Designing a nanobody against a Caulobacterales response regulator

The target was a response regulator from Caulobacterales, or possibly one domain of it: MTAAAPLDVLIVEDEVLLAFELGFLVRESGCREVGHAMTSEEAVELARSLTPDLALVDVHLRDGPTGVEVARRIAQDCGAVVLFMTANVKRLPADFAGACGVIGKPYSEHAVKMALIFLQACLRDGQAPGPPPLGLTLSPAFQDRWGGMAQAG

The starting nanobody, numbered sequentially along its chain, was: QVQLVESGGGMVQPGGSLRLSCAASGFNVFLMNMHWVRRAPGKGPEWVSTIVRASDLTYYADSVKGRFTISRDNAKNTLYLQMNSLKPEDTALYYCAKSYKLVVGGTGGLDYWGQGTQVTVSS

Folding the sequences together gives this model.
């Protein structure tokens, strides 16, 4: 019997009420919120010290539109899987800065919960339980790798 | 349904090289933290190396740093350990392991282990 510990989630979001709501959804989805950052430097520092499994990252932070670079640094240097949460999906680089995907703003609570449940299953079990839920767009890199294991039809 | 099957072990002279393979099934090696652990005769398990899920980030025990390289081939769903400049102290049963959480530098929290492949370094 193998029971996985909850995913540790870092929230990178400069709007306090959105961050609070995301924290609640993270916990409702069976994950554990381990930190919250509002600036790019704070996000990288917390990712290094907390070693989260997953980071929810907004492109626009208190210190400017630095979330894409934050995501790249966190994915490359700290090993967290990054999910973007942004109104500016079209401005993401083609490689999603190494992130696994994006949820476009505005989003519903249901869309966020389904995405977190999906990602938790993917990362807990090492394979997708099915196609990604509505509202979650996977990056090319993750689509390629999950497609080979997750294609059921 | 999860399986990890190690291979590539054998006997080699000091200074030699071996490449260990770990064939995985039941999950995608890209999505898991993957590890090599070894158990020398009469000793407990010793962490050797980790490759972090969804990235190229790797870690090594000080005793193997610079001589061993962990890698994976996502298309073959296989983990590798390239072992160069082998020493008698590297003689051990080598295990492939996976973890859901990032665990580096220890053997606690590894979710599943293979059966191991024997590496023997002697004159």
């Amino acid at each position: 019997m193998t029971a996985a510990a909850p995913l540790d989630v870092l929230i990178v979001e400069d709007e306090v009420l959105l961050a609070f709501e995301l924290g609640f959804l993270v916990r409702e989805s069976g994950c554990r919120e381990v930190g919250h950052a509002m600036t790019s430097e704070e996000a990288v520092e917390l990712a290094r010290s907390l070693t989260p499994d997953l980071a929810l990252v907004d492109v626009h932070l208190r210190d400017g539109p630095t979330g894409v670079e934050v995501a790249r640094r966190i994915a490359q240097d700290c090993g967290a899987v990054v999910l973007f949460m942004t109104a500016n999906v079209k401005r993401l680089p083609a490689d999603f800065a190494g992130a696994c995907g994006v949820i476009g703003k505005p989003y519903s609570e249901h869309a966020v919960k389904m995405a977190l449940i999906f990602l938790q299953a993917c990362l807990r079990d090492g394979q997708a339980p099915g196609p990604p839920p509505l509202g979650l767009t996977l990056s090319p890199a993750f689509q390629d790798r999950w497609g080979g294991m997750a294609q059921a039809g | 349904q999860v399986q990890l099957v190690e291979s590539g072990g054998g006997m080699v002279q000091p200074g030699g090289s071996l490449r260990l393979s770990c064939a995985a099934s039941g999950f995608n090696v890209f999505l898991m933290n993957m590890h090599w652990v070894r158990r020398a005769p009469g000793k407990g398990p010793e962490w050797v190396s980790t490759i972090v899920r969804a990235s190229d980030l790797t870690y090594y025990a000080d005793s193997v740093k610079g001589r061993f390289t962990i890698s994976r081939d996502n298309a073959k769903n296989t983990l590798y350990l390239q072992m160069n400049s082998l020493k008698p102290e590297d003689t051990a049963l080598y295990y492939c392991a996976k973890s859901y959480k990032l665990v580096v530098g220890g053997t606690g929290g590894l979710d599943y282990w293979g059966q191991g492949t024997q590496v023997t370094v002697s004159s």

All structures and binding outcomes described here were predicted by computation rather than measured.

S55T was predicted to be detrimental to binding, relative to the starting sequence. Ser55, in the binder's CDR2, only grazed target Ala75, and threonine's extra methyl group added no contact. Elsewhere, binder Tyr100 gained a hydrogen bond to the target backbone and binder Asn28 lost one, so the contacts offered no clear explanation. The starting design remained the parent sequence.

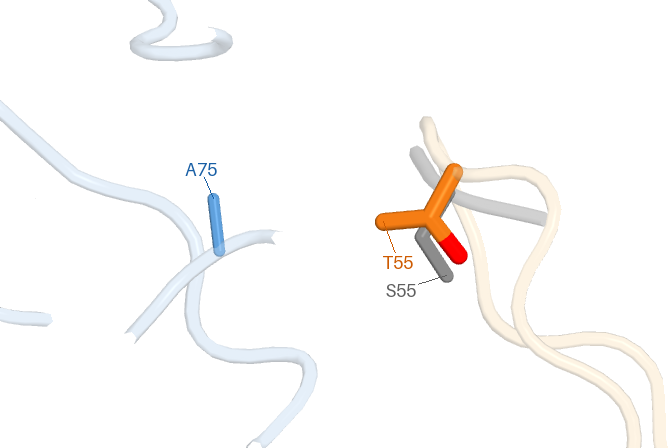
S55T beside target Ala75, with the old side chain in gray, the new one in orange and the target in blue. Each close-up shows one of several predicted models, with close polar atoms joined by dashes; the text follows the consensus of the predictions, so the two can differ.

For predicted binding, N28Y+R53T was harmful, and the pair was dropped. In CDR1, Tyr28 kept the main-chain hydrogen bond with target Gly126 and the contact with Met149, but traded a hydrogen bond to the Arg145 backbone for packing against Gln127 and Arg145. In CDR2, Arg53 had lain against target Leu123 and hydrogen-bonded to its backbone, whereas the shorter threonine hardly reached it. Either replacement could have been responsible.

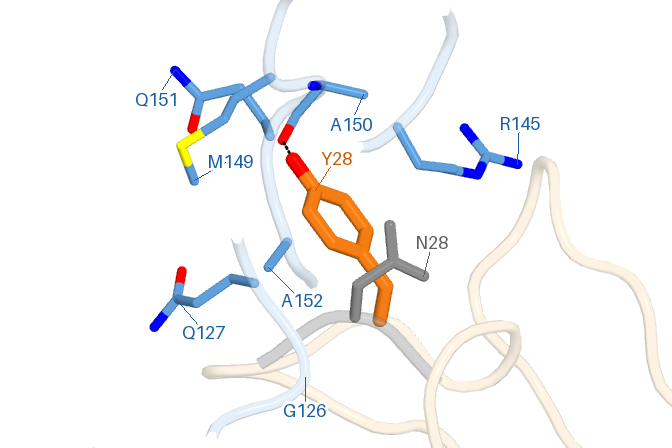
N28Y among target Gly126, Gln127, Arg145 and Met149.

The N28H+K101L variant was modelled as a far worse binder than the parent sequence and was discarded. It could not be placed reliably on the target, leaving only the old contacts as evidence. Binder Asn28 had hydrogen-bonded to target Gly126 and Arg145, while Lys101, in CDR3, had formed salt bridges with target Asp8 and Asp53. Leucine cannot supply that charge, although the histidine may also have contributed.

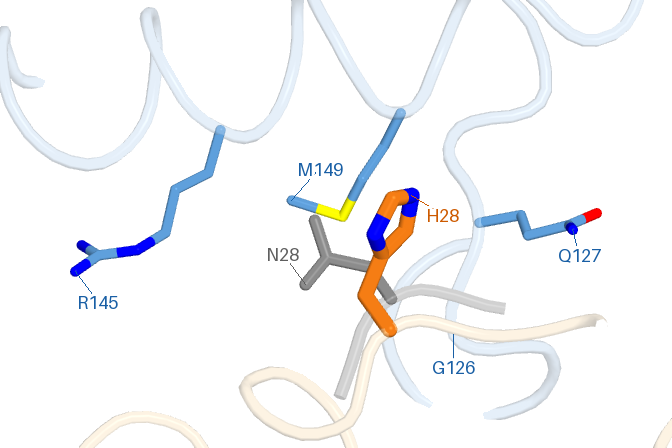
N28H with target Gly126, Gln127, Arg145 and Met149.

For the K101F variant, computed binding was far weaker than that of the parent sequence, with no dependable binding geometry. Besides its salt bridges, binder Lys101 had touched target Ala5 and hydrogen-bonded to the Pro6 backbone. This single replacement suggested that the acidic patch needed a positive partner, for which a nonpolar ring was no substitute. Lysine stayed.

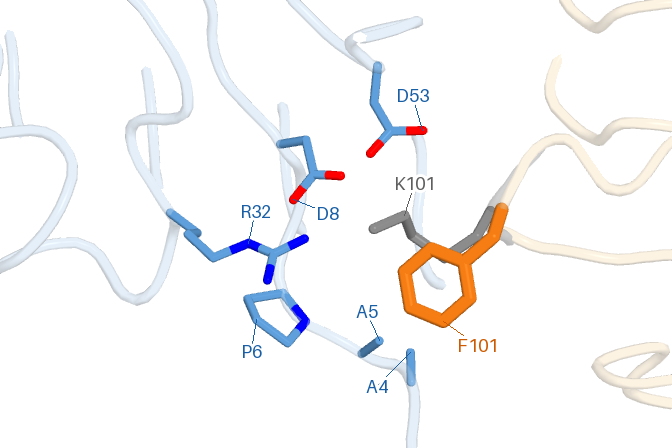
K101F laid onto the parent sequence's pose, near target Ala5, Pro6, Asp8, Arg32 and Asp53.

Engineered into the parent sequence, M32K+Y100W greatly loosened predicted binding and was not kept. No credible complex emerged. Met32, in CDR1, had rested on target Arg124, Asp125 and Gly126, and Tyr100, in CDR3, on target Ala4, Leu7, Leu123 and Arg124. A new positive charge near Arg124 or an oversized ring might each have disrupted the fit.

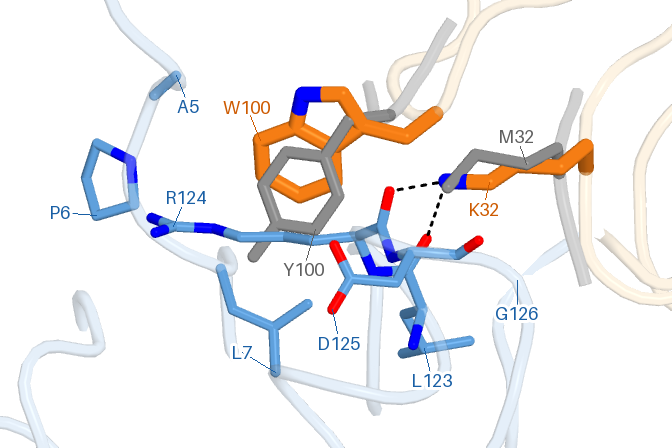
M32K+Y100W near target Leu7 and the stretch from Leu123 to Gly126.

R53Y was expected to be severely detrimental relative to the parent sequence, so arginine was retained. The variant found no well-defined position on the target. A rigid aromatic ring probably could not follow the path by which the long, flexible Arg53 of the binder had reached the backbone of target Leu123.

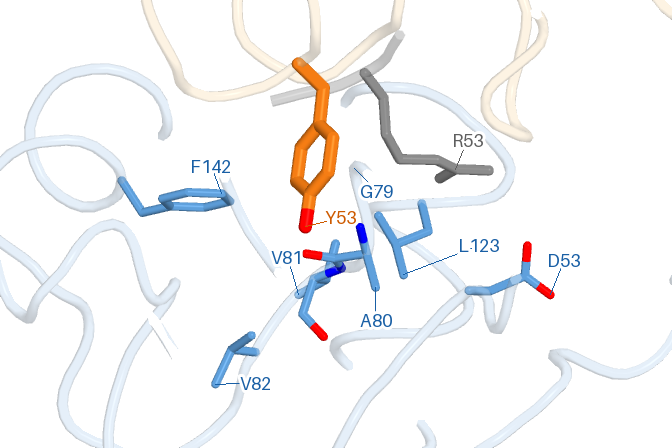
R53Y with target Asp53, Gly79, Val81 and Leu123.

For modelled binding, N28F was beneficial, and this variant became the parent sequence. Binder Phe28 gave up the hydrogen bond to target Arg145 but kept the one with Gly126, which involves only main-chain atoms. Its packing spread from target Met149 to Gln127, Gly148 and Ala152. Burying more nonpolar surface apparently outweighed both the lost bond and binder Met32's lost contacts with target Arg124 and Asp125.

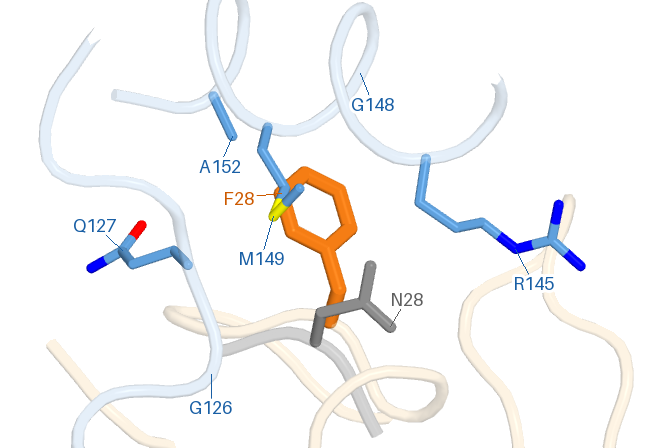
N28F among target Gly126, Gln127, Arg145, Gly148, Met149 and Ala152.

The G26R+F28L variant was predicted to be about as good a binder as the parent sequence, and it was not adopted. In CDR1, position 26 bonded to target Gln127 through its backbone, which arginine did just as glycine had. Binder Leu28 kept the bond with target Gly126 and leaned on Arg145 and Met149, hinting that an aliphatic side chain could also serve here.

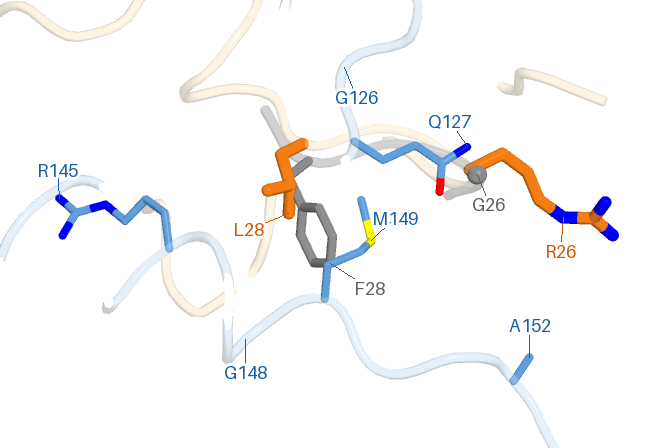
G26R+F28L near target Gly126, Gln127, Arg145 and Met149.

With R53L+L57F, modelled binding was much weaker than that of the parent sequence, and the pair was rejected. By this stage, binder Arg53 formed a salt bridge with target Asp53 and lay against Val81 and Leu123, while Leu57, also in CDR2, contacted target Asp77 and Cys78. The variant gave no trustworthy arrangement. Harm from removing arginine would agree with R53Y, but the bulkier residue 57 could not be ruled out.

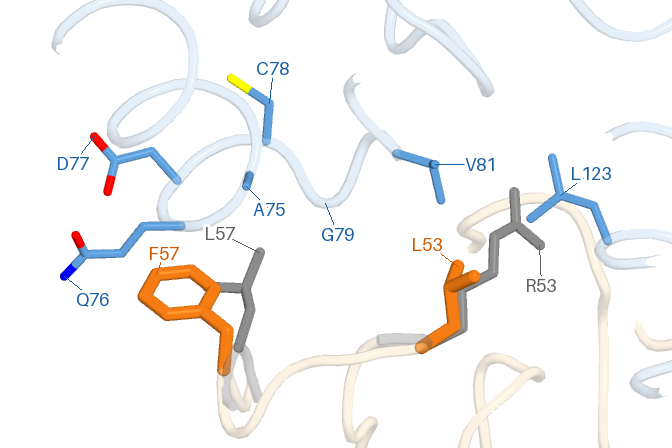
R53L+L57F with target Asp77, Cys78, Val81 and Leu123.

Introduced into the parent sequence, F30S loosened computed binding and was set aside. Phe30, in CDR1, had nestled against target Phe142 and Arg145, whereas serine merely brushed Arg145. An aromatic ring and the long stem of an arginine offer a broad surface, which a small polar residue presumably left uncovered.

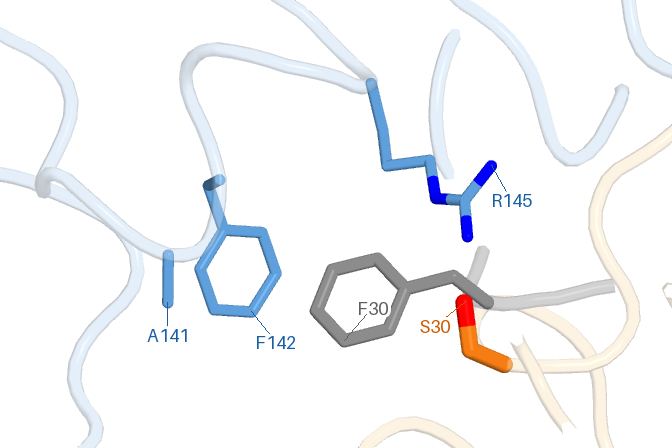
F30S beside target Ala141, Phe142 and Arg145.

Y100V was predicted to be roughly neutral relative to the parent sequence, which kept its tyrosine. Valine held on to target Arg124 but lost Ala4, Leu7, Leu123 and a hydrogen bond to the Ala5 backbone. Binder Met32 regained target Arg124 and Asp125, perhaps in compensation. A residue with many contacts was thus not necessarily indispensable.

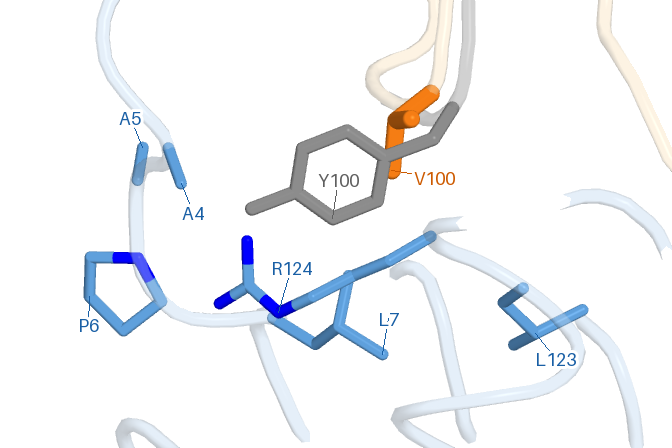
Y100V among target Ala4, Ala5, Leu7, Leu123 and Arg124.

For expected binding, L57T was harmful, and leucine remained. Binder Thr57 made a hydrogen bond to the backbone of target Gln76 but abandoned leucine's packing against Asp77 and Cys78. A new hydrogen bond must compete with water, and this one apparently did not repay the lost nonpolar contact.

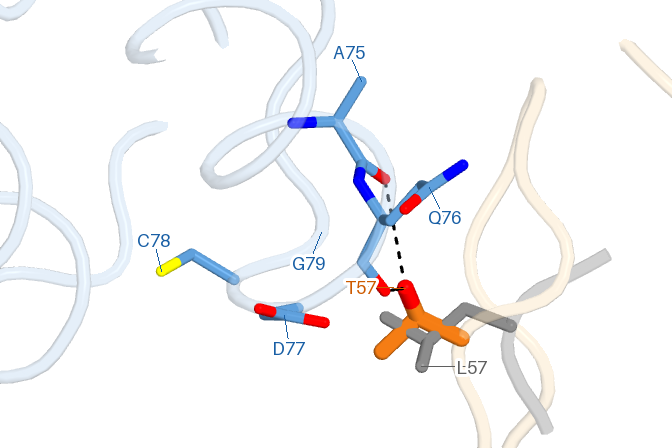
L57T along target Ala75 to Gly79.

The F27Y+Y100P variant was computed to be a worse binder than the parent sequence and went no further. In CDR1, Tyr27 added target Asp125 to the existing Gly126 contact. Binder Pro100 lost tyrosine's contacts and only skimmed target Asp53, while binder Lys101 lost its hydrogen bond to target Pro6. Since valine had been tolerated, proline's constrained backbone was a plausible cause, although the two replacements were not separated.

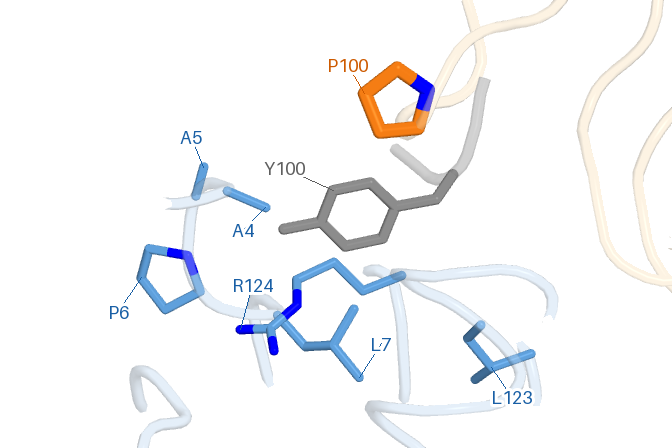
Y100P with target Ala4 to Leu7, Leu123 and Arg124.

For the V29F+V52A variant, predicted binding was stronger than that of the parent sequence, and both replacements were carried forward. Position 29, in CDR1, had no stable target contact before or after, and Ala52, in CDR2, touched target Gly79 more lightly than valine had. Binder Phe28, however, gained packing against target Cys122, Gly126 and Ala128, while binder Leu31 and Met32 shed some contacts. The benefit may have come indirectly from a resettling of CDR1, and it could not be assigned to either replacement alone.

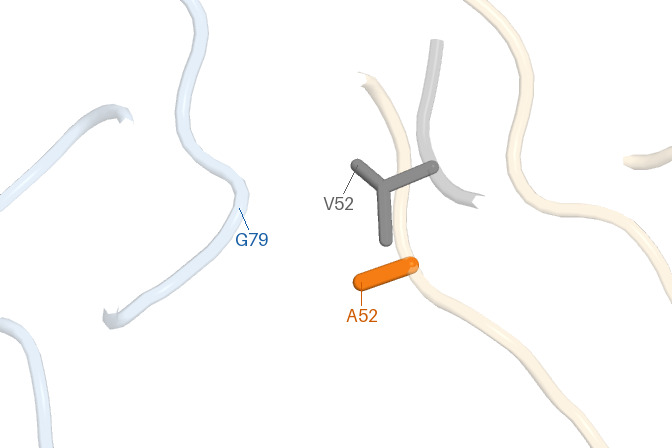
V52A beside target Gly79.

Built into this parent sequence, M32L roughly preserved modelled binding and was not taken up. Binder Met32 now rested on target Leu123, which leucine scarcely met. Gains elsewhere, such as binder Leu31 against target Phe142, may have balanced losses such as the hydrogen bond from binder Gly26 to target Gln127.

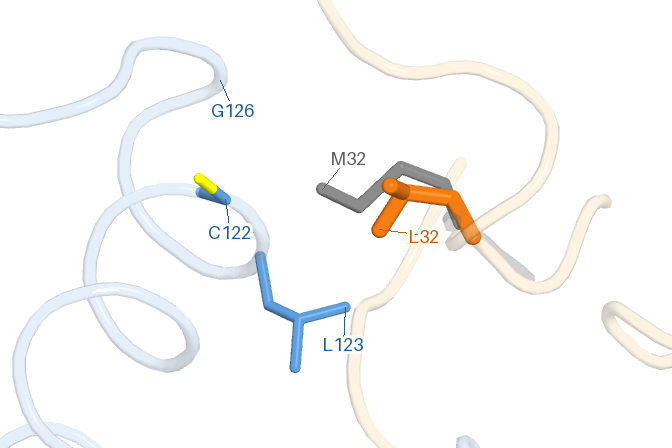
M32L near target Cys122, Leu123 and Gly126.

N33H was predicted to be beneficial relative to the parent sequence and was kept. Asn33, in CDR1, had made no persistent target contact, and histidine only just reached target Gly79. Binder Lys101 no longer sat near the like charge of target Arg32, but that had also happened with the neutral M32L. The contacts did not clearly explain the gain.

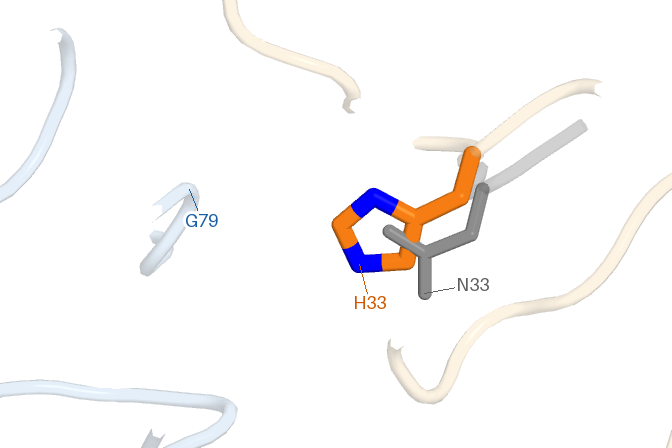
N33H beside target Gly79.

The best design overall carried N28F+V29F+N33H+V52A and was predicted to bind far better than the start, with a confidently modelled interface: QVQLVESGGGMVQPGGSLRLSCAASGFFFFLMHMHWVRRAPGKGPEWVSTIARASDLTYYADSVKGRFTISRDNAKNTLYLQMNSLKPEDTALYYCAKSYKLVVGGTGGLDYWGQGTQVTVSS

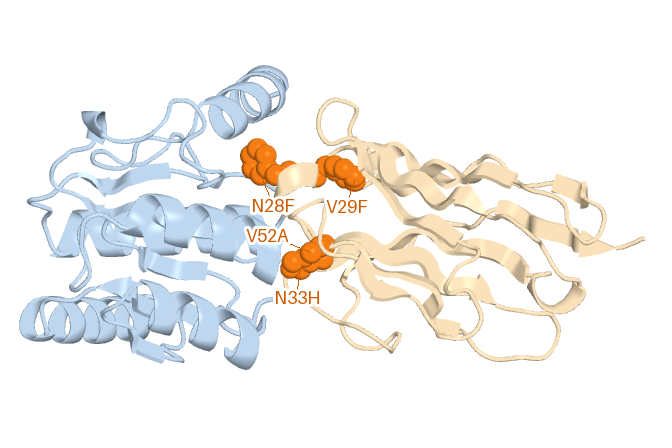
The final complex, with the target in pale blue, the binder in pale orange and the side chains that differ from the start as orange spheres.

The predictions favored a binder combining nonpolar packing with well-placed basic residues. They preferred a large hydrophobic side chain at binder position 28, where phenylalanine finally lay among target Cys122, Phe142, Trp146 and Met149, along with phenylalanine at 30 against target Phe142 and Arg145, and leucine at 57 against target Cys78. They also favored keeping binder Lys101 opposite target Asp8 and Asp53, and binder Arg53, which ended against target Val81 and hydrogen-bonded to the Gly79 backbone. In the binder, His33 and the Phe29 and Ala52 pair helped despite little direct contact, while Leu32 and Val100 were tolerated. The replacements to avoid were aromatic rings at 53 or 101, small polar residues at 30 or 57 and, less certainly, lysine at 32 and proline or tryptophan at 100.